Mutations in a minibinder against a Sporolactobacillaceae ABC transporter

The starting design is a 63-residue minibinder that lays two helices across an ABC transporter from Sporolactobacillaceae. The target sequence may cover just one domain of that protein.

Target sequence: MLRQIQISDLQVSFNGEEILKDLSFGVSAGEMFAIIGPNGAGKSTLLKSILGLIRPQHGKITMNSEGKKVVVGYVPQSRVIDEETPISARDFVSLGQISGFFPWPSMRERKILKEIMIFTDTDRFANKPVGKLSGGERQRVFLAQALVRHPDLLLLDESTANLDPNAQAQMMDLVKKAVKEWGVTVIFICHDLQLVRKYADHILLMSRGYYKTGNEQTILDDHDLLKAVYQTVTSGNEESRTGGSVSAGLSLSASQR

Starting design: GREEMIKAYTDKIAMYLELLAHLEKKMEENKGDKKKVKQYNDFYELLDWLLRDTKEDFYKFLN

Predicted starting complex, target first:
């Protein structure tokens, strides 16, 4: 059973460019942990490092599970999938299952698949090819595939970004219900700060060369902090007032106060 | 039994390999379109990650 995830002094570089630098934080079991920040802050690089798709140059990622294997579920950002992709929604979700008995699955495994597909509202199009699903239907299928594994850790990479507001809330409500019902630990990247406020227990704010952990009060309610971190892209930077001053001025001080 | 478990793992691995081969074909067919190639590659990375996890479980089961 997963107790904690600890990231310690994580460093990731590509082609000499340092994307993650000295990043340390922890995630407690059963919490919903948000990663926020402007584009280019390294959020997806961090998530892929946790998945093991990117090897850090320094530091480590430790999953304290008392010697048990940590089962991870992953829901990518919504993508277009071609109509010729040769798999149904049901078969794709079933790929996530860890078989304890075959050929088939025992009645138990078939029951689990059905329960997950009902839970995610994907049973209604179970026979439909994944290539013919809408964006919302597809993201629910990816969520179902991740959940049918009975994961200890669920990783969401902007999984609601291409969805309308109601679909975003519905998806996050399902994730929260999975946390409550199954004790899943969730790390999610989200650009919508209203969703973060509603769903996150703790938050990692990332910017280039800077990060801060906290909660709603210390991150989202710190208007000057958010302004400093997000404003760099909109300020323009062609001025010599050390135009980089916006970055150097990640001053975090109250602007008018 | 054990034979039933081996078949379950190999059937699942075969399904992953079929999907990965499909995506490789699609990326080659669209190699001039960076956006499409990236979209196919993102799905490929998910499936490849799942396949690696499944293979690890299979080797552990065999030993």

All structures and effects on binding here are computed, and none has been tested by experiment.

On the binder's first helix, K12, M15 and Y16 gather around target L95, while L19, H22 and K26 follow the target loop from D82 to I87. On the second helix, F43, L46 and W49 cover a largely hydrophobic surface that includes target L51, V72, Y74, F92 and F142. Binder D42, E45 and D53 add salt bridges to basic target residues. Each trial is compared with the parent, the best design up to that point.

Trial 1. What is the best estimate of whether L19→Y strengthens, weakens or preserves binding? Prediction: Weakens, by this estimate. In the parent, L19 on the first helix rests against target P86 and I87. The tyrosine variant cannot be placed reliably on the target, so its contacts are unknown. A larger ring with a polar tip may fit this nonpolar stretch of loop poorly.

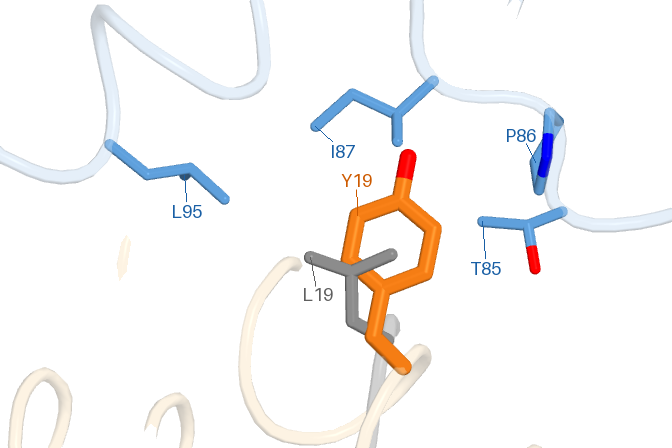
L19→Y is shown with the old side chain in gray, the new one in orange, and target T85, P86, I87 and L95 in blue. In every panel, a dashed line is a polar contact in that particular model; the text goes by what most predictions agree on, which may be fewer bonds.

Trial 2. Is Y16→F harmful or helpful? Prediction: Helpful, apparently. Y16 on the first helix lies against target L95 and hydrogen-bonds to its backbone. Phenylalanine gives up the hydroxyl and that bond but keeps the ring against L95. The hydrogen bond may not have repaid the cost of taking the hydroxyl out of water. The F16 variant becomes the parent.

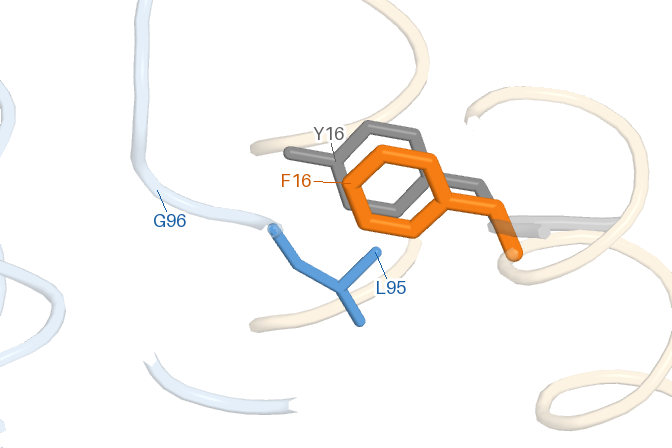
Y16→F is shown beside target L95 and G96.

Trial 3. Is it true that K12→Y would leave binding unaffected? Prediction: No, binding would drop sharply. K12 on the first helix leans on target L95 and hydrogen-bonds to the backbone of target L95 and Q97. With tyrosine, the modelling finds no dependable arrangement of the complex. A rigid ring probably cannot stand in for a flexible chain that carries an amino group to those backbone atoms.

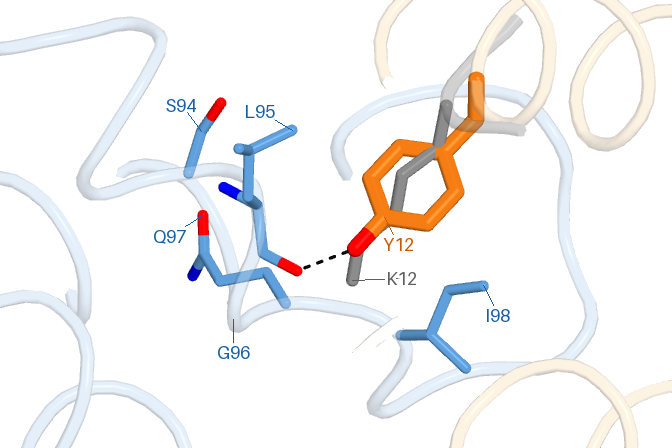
K12→Y appears with the target segment from S94 to I98.

Trial 4. Does L50→P make the binder bind the target better? Prediction: No, it binds far worse. L50 sits within the second helix and touches target R149. Proline lacks the backbone NH that a helix needs and removes most of leucine's reach. Either could matter, but the variant's position on the target is too uncertain to tell.

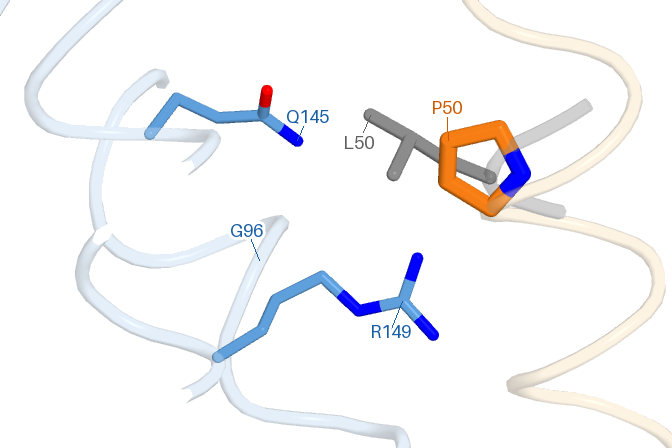
L50→P is drawn with target G96, Q145 and R149.

Trial 5. Is K12→I expected to strengthen, weaken or preserve binding? Prediction: Weaken it greatly, by this estimate. Isoleucine offers a hydrocarbon surface, but its side chain cannot make lysine's hydrogen bonds to the backbone of target L95 and Q97. No trustworthy complex emerges. Taken with the tyrosine result, this suggests that binder position 12 needs lysine's length and polar tip as well as contact with target L95.

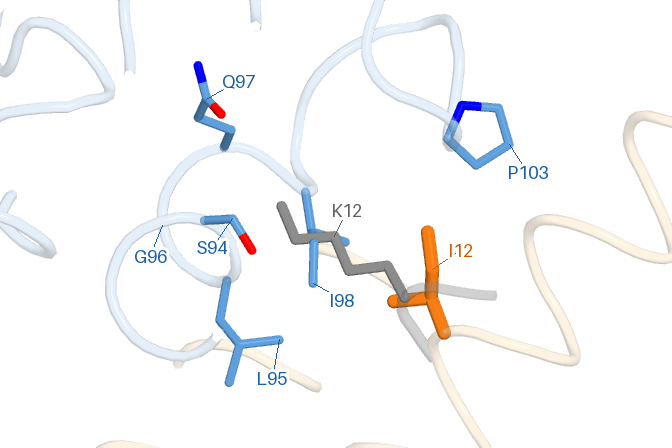
K12→I is shown with target S94 to I98 and P103.

Trial 6. Does L50→A harm or help? Prediction: It harms a great deal, apparently. Alanine cuts the side chain that meets target R149 down to a methyl group, and the model cannot settle where the binder sits. Because alanine suits a helix well, a broken backbone is an unlikely explanation here. Leucine's bulk itself seems to matter, either against the target or in supporting the binder's fold.

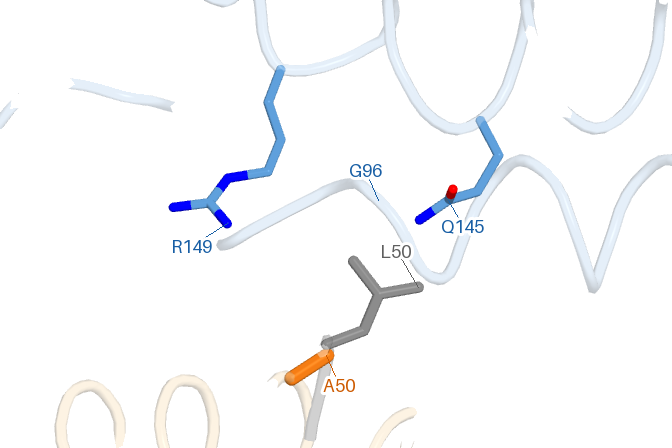
L50→A appears beside target G96, Q145 and R149.

Trial 7. Would E4→Y leave binding to the target unaffected? Prediction: Yes, essentially unaffected. E4, near the start of the first helix, only grazes target W104, and tyrosine finds no lasting contact there. Neighboring binder M5 picks up target P105 without evident benefit. This position seems too peripheral for a ring to help, and the parent keeps E4.

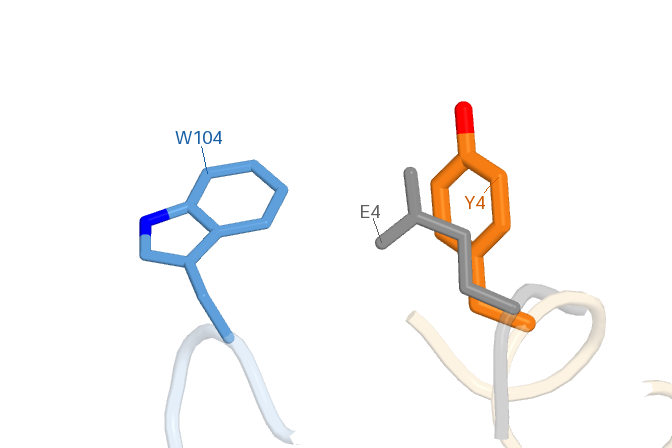
E4→Y is shown with target W104.

Trial 8. Does L46→R improve binding to the target? Prediction: No, it binds worse. L46 on the second helix nestles among target Y74, P76 and F142. Arginine hydrogen-bonds to target Q145 and the Y74 backbone, but of leucine's packing partners it keeps only F142. Binder K12 and W49 also lose hydrogen bonds to the backbone of target L51 and L95, K12's being the one to L95. The new bonds probably fail to offset placing a charge in a mostly nonpolar site.

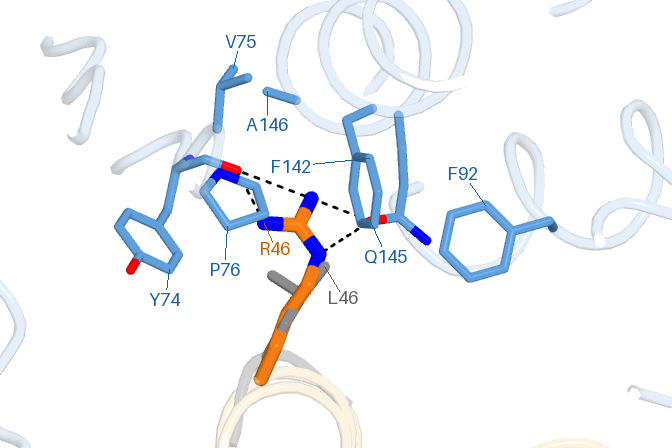
L46→R is drawn among target residues including Y74, P76, F142 and Q145.

Trial 9. By the best estimate, does L50→I strengthen, weaken or preserve binding? Prediction: It weakens binding. Isoleucine touches target Q145 where leucine touched R149. Binder H22 and D57 gain contact with target D82 and I98, respectively, but binder Y9 leaves target S99, and K12 loses its packing and hydrogen bond with target L95. Isoleucine has leucine's size but branches nearer the backbone, which may shift how the binder sits.

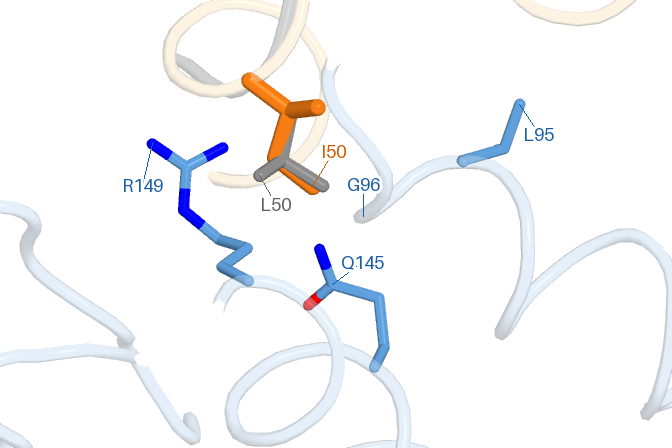
L50→I appears with target L95, G96, Q145 and R149.

Trial 10. Is F43→V harmful or helpful? Prediction: Very helpful, apparently. F43 on the second helix contacts target I81, F92 and F142, whereas valine meets R79 and F142. Binder H22 now packs against target D82, K26 forms a salt bridge with it, and Q39 reaches target S78. In exchange, binder L19 and H22 lose target P86, and K12 loses its hydrogen bond to target L95. The smaller side chain may let the binder settle more comfortably against the target loop from S78 to D82. V43 joins F16 in the parent.

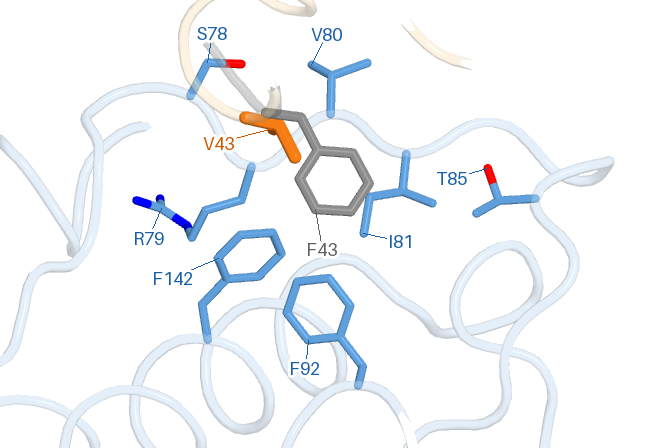
F43→V is shown with target S78 to I81, T85, F92 and F142.

Trial 11. Is it true that M15→W would make no difference to binding? Prediction: No, binding would fall steeply. On the first helix, tryptophan touches target I87, D91 and L95, just as methionine does. The changes appear on the second helix: Q39 moves from target S78 to R79, D42 loses its packing and hydrogen bond with S78, and K38 comes close to the like charge of target R79. The bulky ring may push the binder out of position where flexible methionine fits easily.

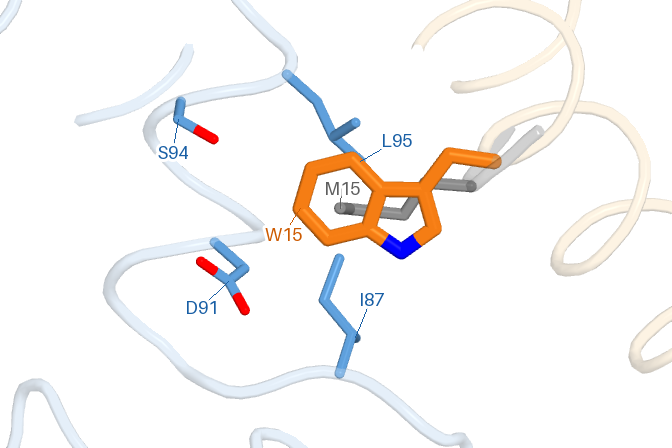
M15→W is drawn beside target I87, D91, S94 and L95.

Trial 12. Does L50→Y make the binder hold the target better? Prediction: No, it binds much worse. In this parent, L50 contacts target G96 and R149. Tyrosine keeps these and adds target Q145, but binder L46 loses Q145, W49 loses target Y74, and D42 loses its hydrogen bond to the target S78 backbone. The ring seems to crowd its neighbors off the surface. With proline, alanine and isoleucine also faring worse, the site appears to select for both leucine's size and its shape.

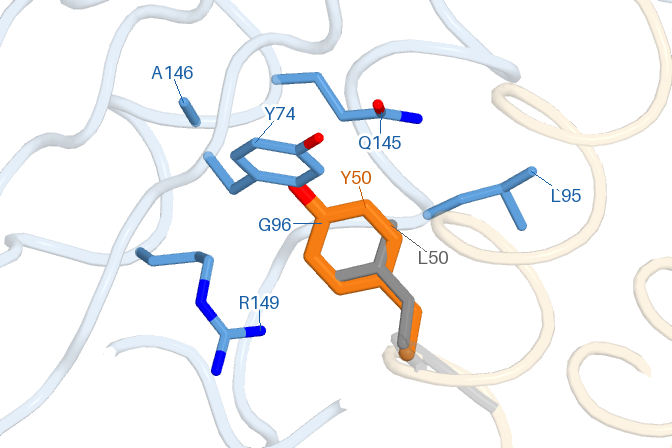
L50→Y appears among target residues including Y74, G96, Q145 and R149.

Trial 13. Is E18→D likely to strengthen, weaken or preserve binding? Prediction: Preserve it, by this estimate. E18 on the first helix only brushes target P86, and the shorter aspartate has no consistent target contact. Binder Y9 gains a hydrogen bond to the backbone of target G100, to no clear effect. Shortening an acidic side chain that hardly engages the target seems to cost little, and the parent is unchanged.

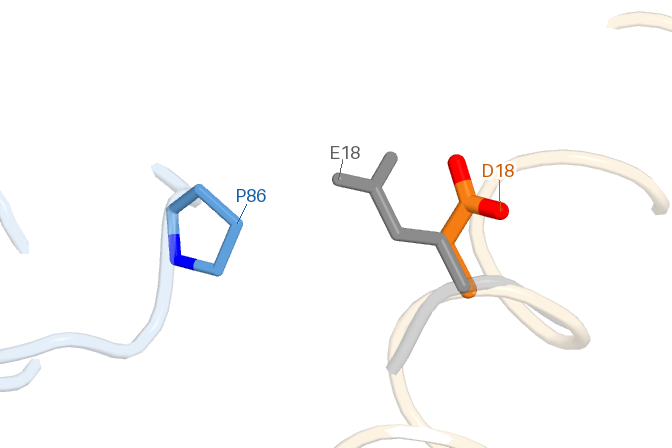
E18→D is shown near target P86.

Trial 14. Is K60→E a help or a hindrance? Prediction: Neither, apparently. Near the end of the second helix, neither lysine nor glutamate stays in touch with the target, which probably explains why reversing the charge is tolerated. Binder E18 comes into contact with target P86 without changing the outcome. The mutation is not carried forward.

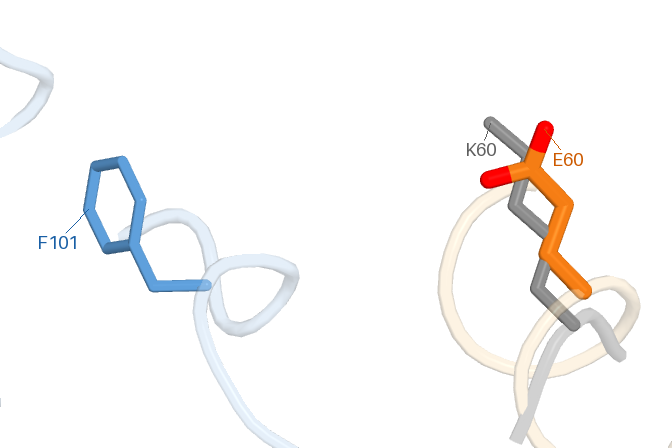
K60→E is drawn with target F101.

Trial 15. Would binding be unaffected by L46→K? Prediction: No, binding would drop a long way. L46 now lies against target Y74, P76, F142 and Q145. Lysine still packs against Y74, P76 and F142, and it hydrogen-bonds to Q145 and the Y74 backbone, so the contacts alone do not explain the loss. As with arginine, the likely cost is stripping water from a charged group in a hydrophobic site.

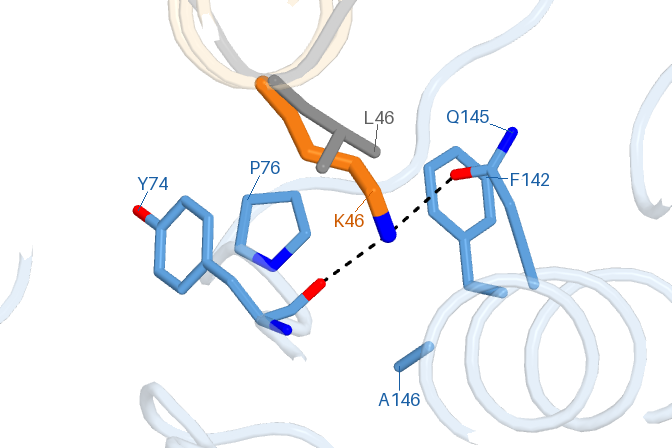
L46→K appears with target Y74, P76, F142, Q145 and A146.

Trial 16. Does Y40→E give better binding? Prediction: No, binding stays about the same. Y40 on the second helix rests on target V80, while glutamate makes no sustained contact with the target. The salt bridge between binder K26 and target D82 also disappears. Neither interaction seems essential, but with nothing gained the parent keeps Y40.

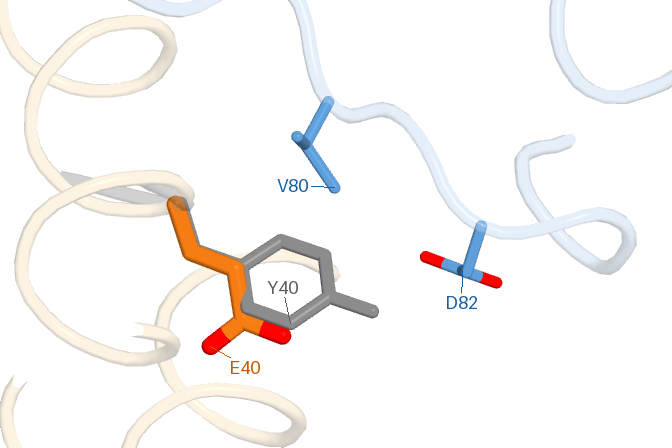
Y40→E is shown beside target V80 and D82.

Trial 17. What is the best estimate of whether E18→K strengthens, weakens or preserves binding? Prediction: Strengthens, by this estimate. Where glutamate only skims target P86, lysine lies against it, and neighboring binder L19 regains its own contact with that proline. Lysine's longer hydrocarbon stretch probably suits the ring. Its positive charge may also be welcome near a target loop bearing D82 and E84, although no new salt bridge appears. K18 is carried into the parent.

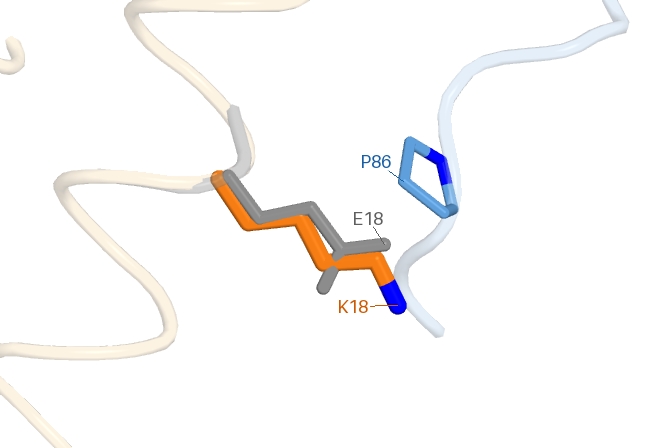
E18→K is drawn next to target P86.

Trial 18. Is Q39→W harmful or helpful? Prediction: Harmful, apparently. Q39 on the second helix touches target S78 and V80, and its own backbone hydrogen-bonds to S78. Tryptophan keeps all of this, so the contacts do not account for the decline. A large ring may simply be harder to accommodate beside this loop than a flexible polar chain. The parent keeps Q39.

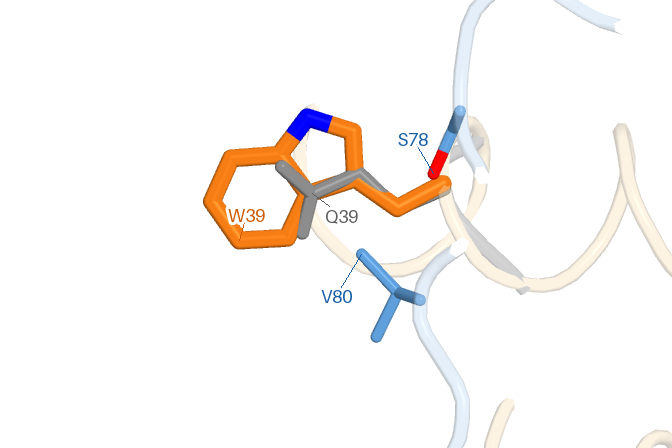
Q39→W appears with target S78 and V80.

The best design overall comes from trial 17 and carries Y16→F, E18→K and F43→V. It is predicted to bind far better than the starting design, and its interface is modelled with confidence.

Final design: GREEMIKAYTDKIAMFLKLLAHLEKKMEENKGDKKKVKQYNDVYELLDWLLRDTKEDFYKFLN

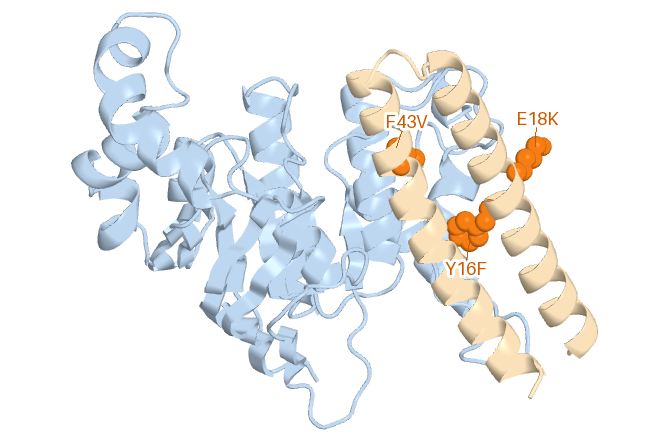
The whole final complex is shown with the target in pale blue, the binder in pale orange, and the mutated side chains F16, K18 and V43 as orange spheres.

What does this target want from a binder? On the first helix, the predictions favor a close fit around target L95: phenylalanine over tyrosine at binder position 16, methionine over tryptophan at 15, and lysine at 12, which also hydrogen-bonds to the backbone of target Q97. Against target P86 and I87, they favor leucine at binder position 19, with lysine at 18 to add contact with the proline.

On the second helix, the predictions favor nonpolar side chains of carefully matched size. These are a compact valine at 43 against target R79 and F142, leucine at 46 among target Y74, P76 and F142, and leucine at 50 by target G96. Binder W49, H22 and the salt-bridging E45 and D53 also belong to the modelled interface, though no trial tests them.

The predictions argue against a positive charge at binder position 46, even one that adds hydrogen bonds, against large aromatic rings at 12, 15, 19, 39, 43 and 50, and against shrinking or reshaping L50. The mutations tried at 4, 40 and 60 make little difference. Overall, the predictions favor side chains that let both helices sit against the target together over those that merely add bulk or polar bonds.